# Fitting an antibody to a Rieske domain

How can an antibody grip a surface that mixes flexible glycines, charged arginines, histidines and greasy side chains? This site on a Rieske domain-containing protein from Pseudomonadota poses that problem across its loops and neighboring strands.

Target sequence: MKHTIEVPASVDLSLGKRARVQANGSDIALFNVDGQIYAIDDSCPHNGASLLFGKLDGRWVQCPAHGLRFDLANGCMRGGGMNVRAYPVDVVEGCIRITLPTPITDPQ

Starting antibody Fv: VH: QVQLQESGPGLVKPSQTLSLTCSFSGFKLSTGGYRIGWIRQPSGKGLEWLAYILSESFLAYNPSLKSRLTISKDTSKNQVSLKITSVTAADTAVYFCARYNSNGVDYWGQGTLVTVSS VL: DIQMTQSTSSLSASVGDRVTITCRASQRIDDSLAWYQQKPGKAVKLLIYYADKLQSGVPSRFSGSGSGTDYTLTISSLQQEDFATYFCQQDKRLPWTFGQGTKLEIK

Predicted structure:
Amino acid sequence: MKHTIEVPASVDLSLGKRARVQANGSDIALFNVDGQIYAIDDSCPHNGASLLFGKLDGRWVQCPAHGLRFDLANGCMRGGGMNVRAYPVDVVEGCIRITLPTPITDPQ
Amino acid sequence: QVQLQESGPGLVKPSQTLSLTCSFSGFKLSTGGYRIGWIRQPSGKGLEWLAYILSESFLAYNPSLKSRLTISKDTSKNQVSLKITSVTAADTAVYFCARYNSNGVDYWGQGTLVTVSS
Amino acid sequence: DIQMTQSTSSLSASVGDRVTITCRASQRIDDSLAWYQQKPGKAVKLLIYYADKLQSGVPSRFSGSGSGTDYTLTISSLQQEDFATYFCQQDKRLPWTFGQGTKLEIK
């Protein structure tokens, strides 16, 4: 089974809201943009600044430190070259679930 | 007023190293998250991106030329430099300096022609 | 690499015409597309970014549209100063890649 976490019911992720949760020893930033919930690592890969309250422009979040922009859906940096990790998000029976990476194990 | 100006050698012999410098006015490289890049256009061909730099730990190269390229930044001189080693006639092009502001390349230099010829 | 194709290398048009220039990507670029204008002796100028966002200082007669792999630059009423070469560019992935250009000539 995949590694999943549930977002606590106390976290407000209604339309336009954002929140931070912890998983895998790091912070994950969550965004509700136009009814779609996105999850990315909270740490900007350039310098570690938090993305949680970065300026939103549609699906893009702008790092407040240096203005680098990341696509919330896939973690890609605008202009290429660097990514933040993005996580699949599902809503199951009213619960928000974040899918964490499965360890890669290859017997060969 | 933002301006970018390329300087280069004009003529370079095959197998030598091509060195280009871009000088900036109207903004400081030390204060922004601007990626400064180099784009070239060989005669009769399309534009080709070569490299960009934000910082010494945040730079990228076109994989097709990566082993021959070195980009560097001197914030005290407000300059970015590109070196291309082991040049051939295929490196003959107009070379543009470019500023990428996370939306697009919002300022380009006028370009400088470099000819590789014996 | 993502290939960018502008199938029309040149267009002839008159002042006042509505002009469209097309650009196709070899794979989806999710609106990561910019349009540039180049005139001889002048620096290249950014017109449109994110497929449809107008760059500051660019006249509103310029607009961008499209999605996925197919994108269009439109000039709604051509002016004398709009005769130039127009390039599209994708910035979704490195290397950045450009269309071959479309030269817009006075008829």

All structures and binding effects here are computed, and would need experiments to confirm them. Antibody residues carry H: (heavy) or L: (light) and are numbered sequentially along each chain; unprefixed residues belong to the target. Each variant is built on and compared with the baseline, the best design so far.

## Variant 1

Problem: H:Ser102, in CDR-H3, rests against Arg69 and hydrogen-bonds through its backbone to Arg78. What follows from mutating H:serine 102 to asparagine?

Solution: The modelled interface improves, and this becomes the baseline. H:Asn102 hydrogen-bonds to the Gly67 backbone and contacts Leu68. Its longer side chain probably reaches a partner that serine cannot.

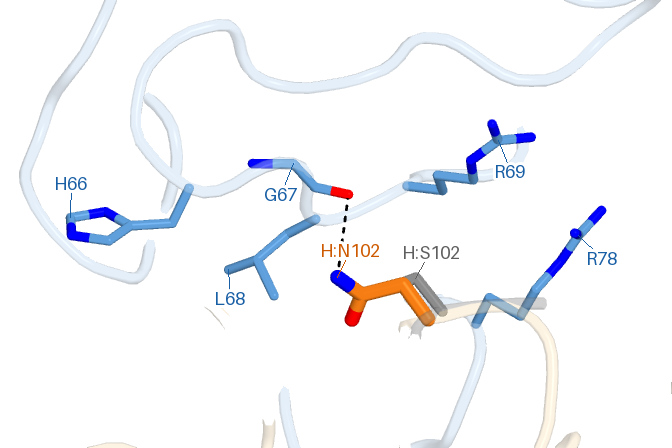
H:serine 102 to asparagine near Gly67 and Leu68, with the old side chain gray, the new orange and target residues blue. Each close-up shows one of several predicted models, with close polar atoms joined by dashes; a bond that most other predictions lack is treated as absent in the text.

## Variant 2

Problem: H:Ser55 grazes His46, while L:Asp91 lies against Gly79 and shares a backbone hydrogen bond with it. How does H:serine 55 to aspartate fare alongside L:aspartate 91 to serine?

Solution: The pair comes out far behind in the prediction. No reliable pose emerges, and this variant alone cannot assign blame to either mutation.

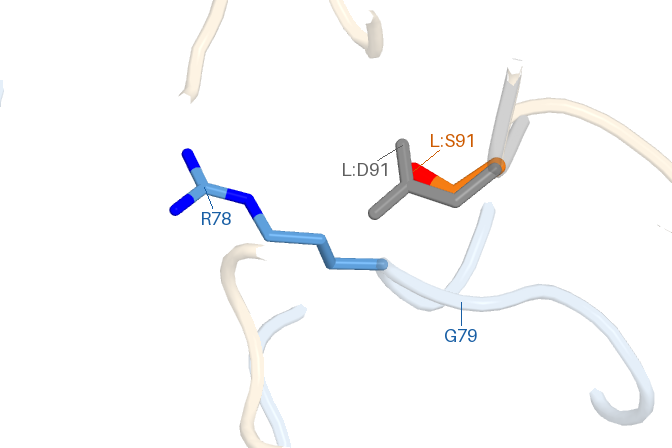
L:aspartate 91 to serine near Arg78 and Gly79, with the variant overlaid on the earlier pose.

## Variant 3

Problem: H:Asn102 bonds to the Gly67 backbone and touches Leu68. What does H:asparagine 102 to leucine do?

Solution: It is predicted to be deleterious. The binding geometry is uncertain, but leucine's side chain cannot form hydrogen bonds, which may account for the loss.

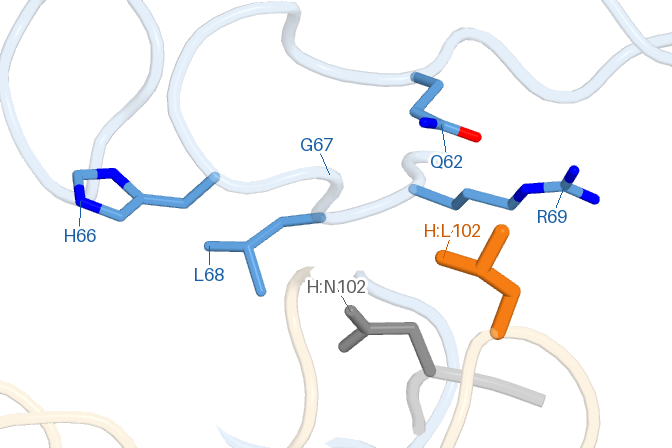
H:asparagine 102 to leucine beside Gly67, Leu68 and Arg69.

## Variant 4

Problem: H:Ser30, in CDR-H1, has no consistent contact with the target. What is the effect of H:serine 30 to glycine?

Solution: The modelled interface improves greatly, giving a new baseline. H:Gly30 only brushes Ala65 and His66, but H:Gly33 gains a backbone hydrogen bond with His66, H:Leu54 settles against that histidine, and the H:Asn102 backbone bonds to Arg78. Hydrogen bonds from H:Arg35 to Gly80, H:Asn103 to Arg78 and L:Tyr50 to Trp60 disappear. Glycine allows unusual backbone angles, which may let the loop fit around His66.

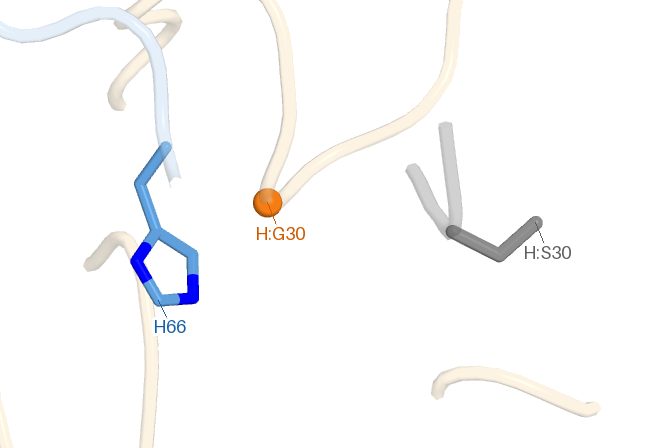
H:serine 30 to glycine near His66, with the old binder overlaid on the new pose.

## Variant 5

Problem: H:Gly32 lightly touches Gln62, His66 and Gly67. How does H:glycine 32 to leucine compare?

Solution: The mutation is predicted to be neutral, so the baseline stays. H:Leu32 bonds to His66 backbone to backbone, and its added side chain seems to contribute little.

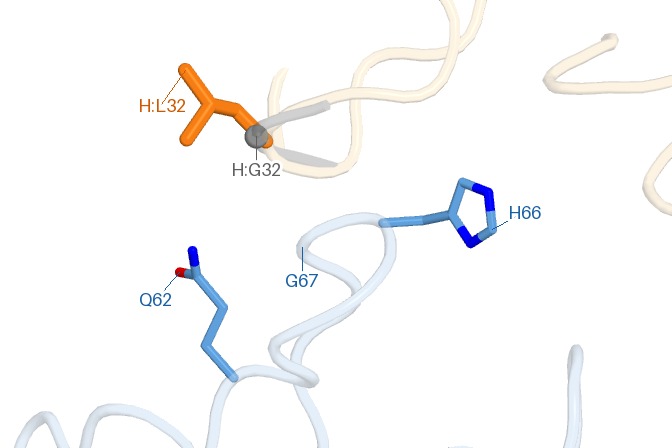
H:glycine 32 to leucine beside Gln62, His66 and Gly67.

## Variant 6

Problem: H:Asn102 now bonds to Gly67, leans on Arg69 and reaches Arg78 through its backbone. What happens on changing H:asparagine 102 to threonine?

Solution: The modelled interface deteriorates sharply. H:Thr102 keeps only the Arg78 bond, while H:Leu54 loses His66 and L:Ser32 loses its bond to Arg78. The short, branched threonine probably cannot reach Gly67 and may shift the loop.

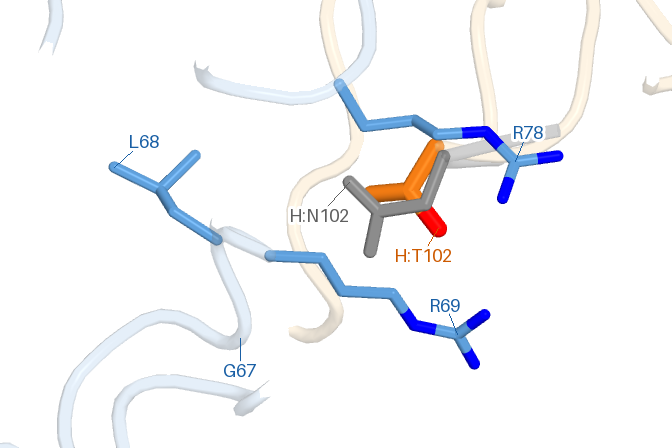
H:asparagine 102 to threonine among Gly67, Arg69 and Arg78.

## Variant 7

Problem: H:Phe58, in CDR-H2, nestles among His46, Leu68, Met77 and Met82. What comes of H:phenylalanine 58 to asparagine?

Solution: This is computed to be unfavorable. H:Asn58 retains His46 and Met82 but loses Leu68 and Met77. A small amide apparently fills this hydrophobic patch poorly, and a new bond from H:Ser55 to His46 does not compensate.

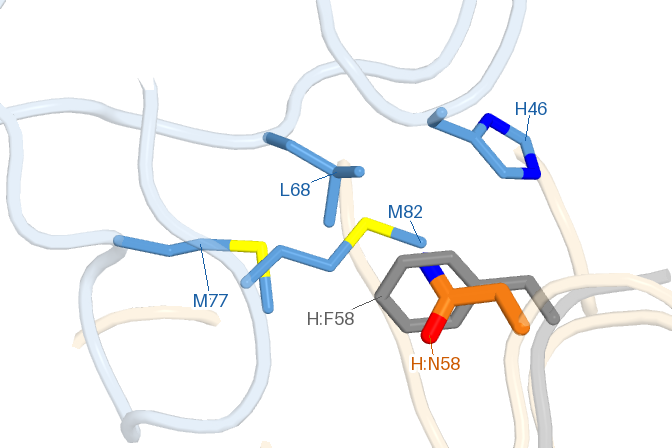
H:phenylalanine 58 to asparagine with His46, Leu68, Met77 and Met82.

## Variant 8

Problem: H:Gly32 skims Gln62, His66 and Gly67. What does a polar replacement, H:glycine 32 to asparagine, bring?

Solution: It is predicted to be tolerated, with no clear gain, and is not kept. Like leucine, asparagine forms a backbone bond with His66, suggesting that neither side chain matters much.

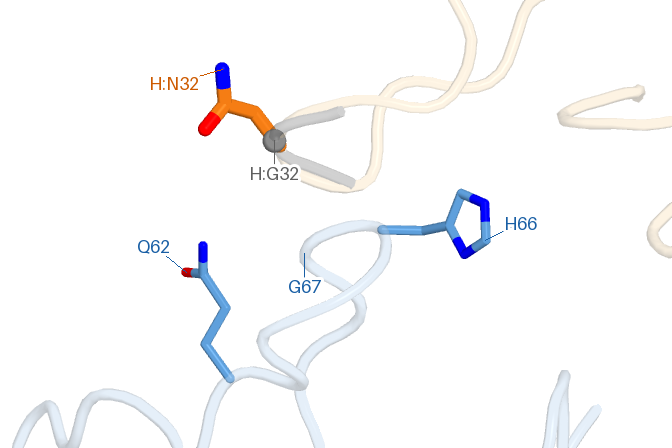
H:glycine 32 to asparagine beside Gln62, His66 and Gly67.

## Variant 9

Problem: L:Trp96 lies against Gly79 and bonds to its backbone, while H:Gly32 has the same light contacts. What results from H:glycine 32 to proline with L:tryptophan 96 to methionine?

Solution: The combination is predicted to be severely damaging, and yields no dependable pose. Proline restricts the backbone and lacks its NH, while methionine lacks tryptophan's ring NH. Either mutation could be responsible.

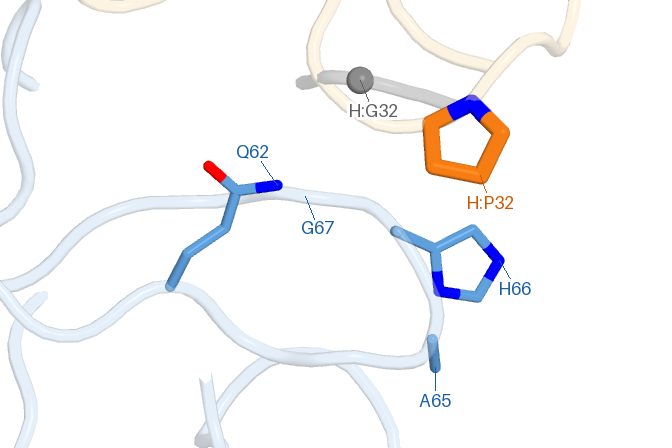
H:glycine 32 to proline near Gln62, Ala65, His66 and Gly67.

## Variant 10

Problem: H:Ser55 just reaches His46, and L:Tyr50 rests on Trp60 and Arg78. How does H:serine 55 to aspartate fare with L:tyrosine 50 to phenylalanine?

Solution: The pair comes out ahead in the prediction, and both mutations enter the baseline. H:Asp55 and H:Ser57 now hydrogen-bond to His46, while L:Phe50 keeps both ring contacts without the hydroxyl. The new bonds may help, but neither mutation is isolated. In hindsight, L:Ser91 is the likelier liability in variant 2, although the baseline differs.

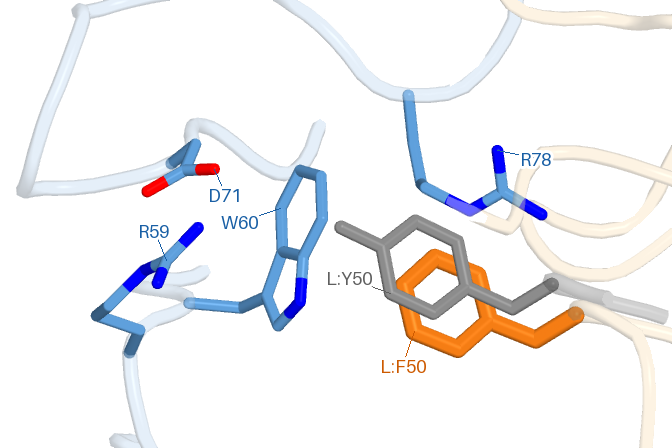
L:tyrosine 50 to phenylalanine beside Trp60 and Arg78.

## Variant 11

Problem: H:Arg35, in CDR-H1, hydrogen-bonds to the Arg78 backbone. What follows from H:arginine 35 to isoleucine?

Solution: The change is computed to be strongly unfavorable. The antibody cannot be placed with confidence; plausibly, isoleucine lacks both the reach and the donor groups to satisfy the target's backbone.

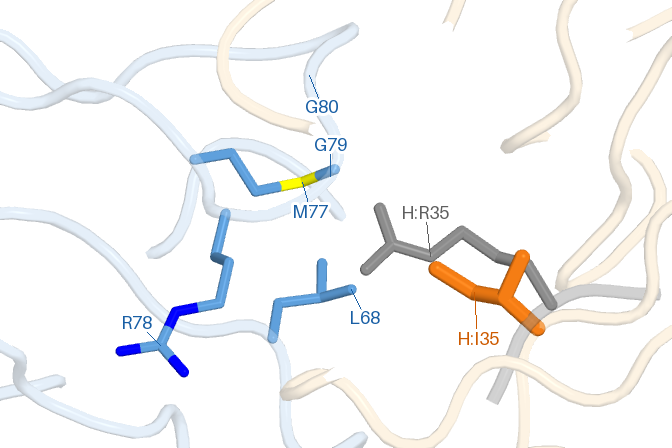
H:arginine 35 to isoleucine near Met77, Arg78 and Gly80.

## Variant 12

Problem: H:Gly33 shares a backbone bond with His66, and H:Asp55 bonds to His46. What do H:glycine 33 to phenylalanine and H:aspartate 55 to glutamate do together?

Solution: They leave the variant far behind in the prediction. H:Phe33 touches His66, but the backbone bonds from H:32 and H:33 vanish. H:Leu54 loses Leu68 and H:Ser57 loses His46, although H:Arg35 and H:Asn103 gain bonds. Since H:Glu55 still bonds to His46, crowding by the ring is a plausible but unproven cause.

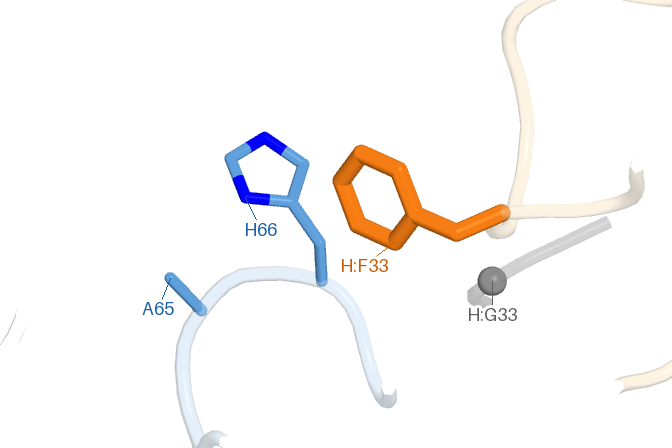
H:glycine 33 to phenylalanine near Ala65 and His66, with the old binder overlaid on the new pose.

## Variant 13

Problem: L:Asp91, in CDR-L3, forms a salt bridge with Arg78 and a backbone bond with Gly79. What about L:aspartate 91 to histidine?

Solution: The mutation is predicted to be highly deleterious. No trustworthy pose results, but replacing a negative charge with a bulkier ring probably suits Arg78 poorly.

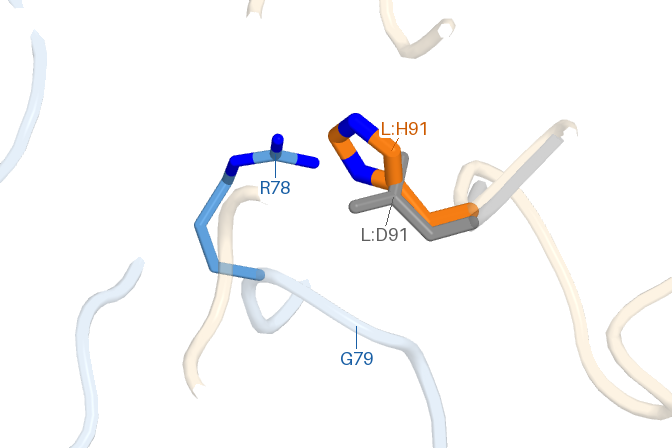
L:aspartate 91 to histidine near Arg78 and Gly79, with the variant overlaid on the earlier pose.

## Variant 14

Problem: H:Tyr52, in CDR-H2, hydrogen-bonds to the Gly80 backbone. How does H:tyrosine 52 to histidine turn out?

Solution: The prediction is essentially unchanged, and the baseline stands. H:His52 makes no lasting contact, H:Gly32 loses its bond to His66, and H:Ser57 and H:Phe58 lose His46. The contacts do not explain why this costs so little.

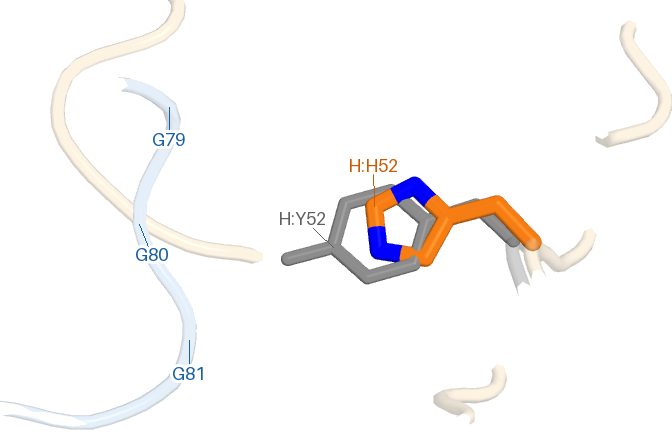
H:tyrosine 52 to histidine beside Gly79, Gly80 and Gly81.

## Variant 15

Problem: H:Gly30 brushes Ala65 and His66, while H:Asn102 engages Gly67, Arg69 and Arg78. What comes of H:glycine 30 to leucine plus H:asparagine 102 to glutamate?

Solution: The modelled interface deteriorates. H:Leu30 finds no stable contact, and H:Glu102 keeps only the backbone bond to Arg78. His66 loses H:Gly32, H:Gly33 and H:Leu54 as partners, though H:Arg35 and H:Asn103 gain bonds elsewhere. This resembles variant 4 in reverse, but both mutations may contribute.

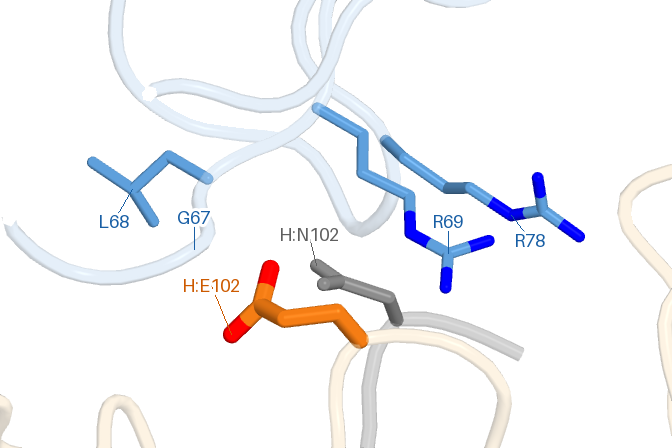
H:asparagine 102 to glutamate among Gly67, Arg69 and Arg78.

## Variant 16

Problem: H:Asn102 bonds to Gly67 and contacts the positively charged Arg69 and Arg78. What is the effect of H:asparagine 102 to aspartate?

Solution: It is computed to be unfavorable. H:Asp102 gains a salt bridge with Arg69 but loses Gly67, probably because a carboxylate cannot donate a hydrogen bond to a backbone carbonyl. Bonds from H:Arg35 and H:Asn103 rearrange, and Arg78 loses its links to L:Ser32 and L:Asp91.

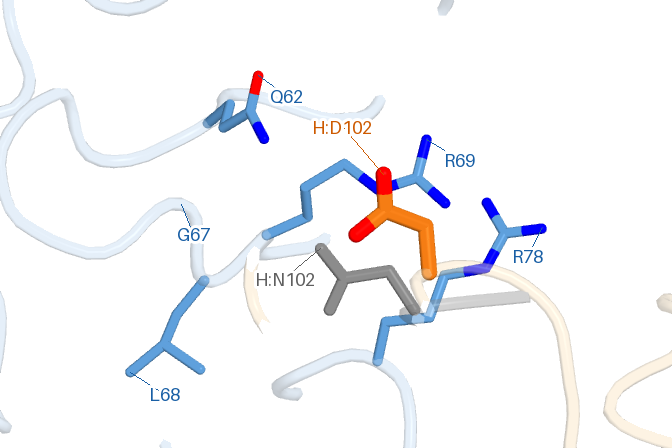
H:asparagine 102 to aspartate among Gly67, Arg69 and Arg78.

## What this target asks of a binder

Variant 10 is the best design, far ahead of the start in the prediction. It carries H:Gly30, H:Asp55, H:Asn102 and L:Phe50.

Final sequence: VH: QVQLQESGPGLVKPSQTLSLTCSFSGFKLGTGGYRIGWIRQPSGKGLEWLAYILDESFLAYNPSLKSRLTISKDTSKNQVSLKITSVTAADTAVYFCARYNNNGVDYWGQGTLVTVSS VL: DIQMTQSTSSLSASVGDRVTITCRASQRIDDSLAWYQQKPGKAVKLLIYFADKLQSGVPSRFSGSGSGTDYTLTISSLQQEDFATYFCQQDKRLPWTFGQGTKLEIK

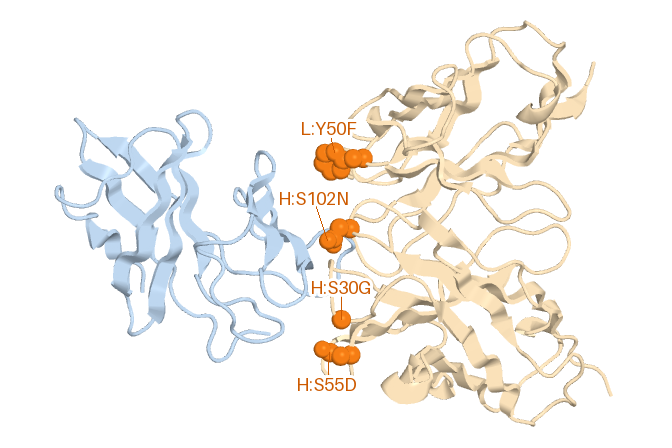
The final complex, with the target pale blue, the binder pale orange and side chains that differ from the start as orange spheres.

The predictions favor a binder that satisfies the target's backbone: an amide at H:102 for Gly67, arginine at H:35 for Arg78, and the aromatic donors H:Tyr100 and L:Trp96 for Gly79, though neither aromatic is varied alone. They also favor glycine at H:30, and probably H:33, apparently letting the loop approach His66.

For the target's side chains, the models prefer a hydrophobic ring at H:58 against Leu68 and Met77, and aspartate at L:91 opposite Arg78. H:Asp55 by His46 and L:Phe50 by Trp60 are favored as a pair. H:32 accepts leucine or asparagine, and H:52 accepts histidine.

The predictions argue against replacing backbone-binding donors with hydrocarbon, making H:58 small and polar, or trading the amide at H:102 for an acid merely because arginines lie nearby.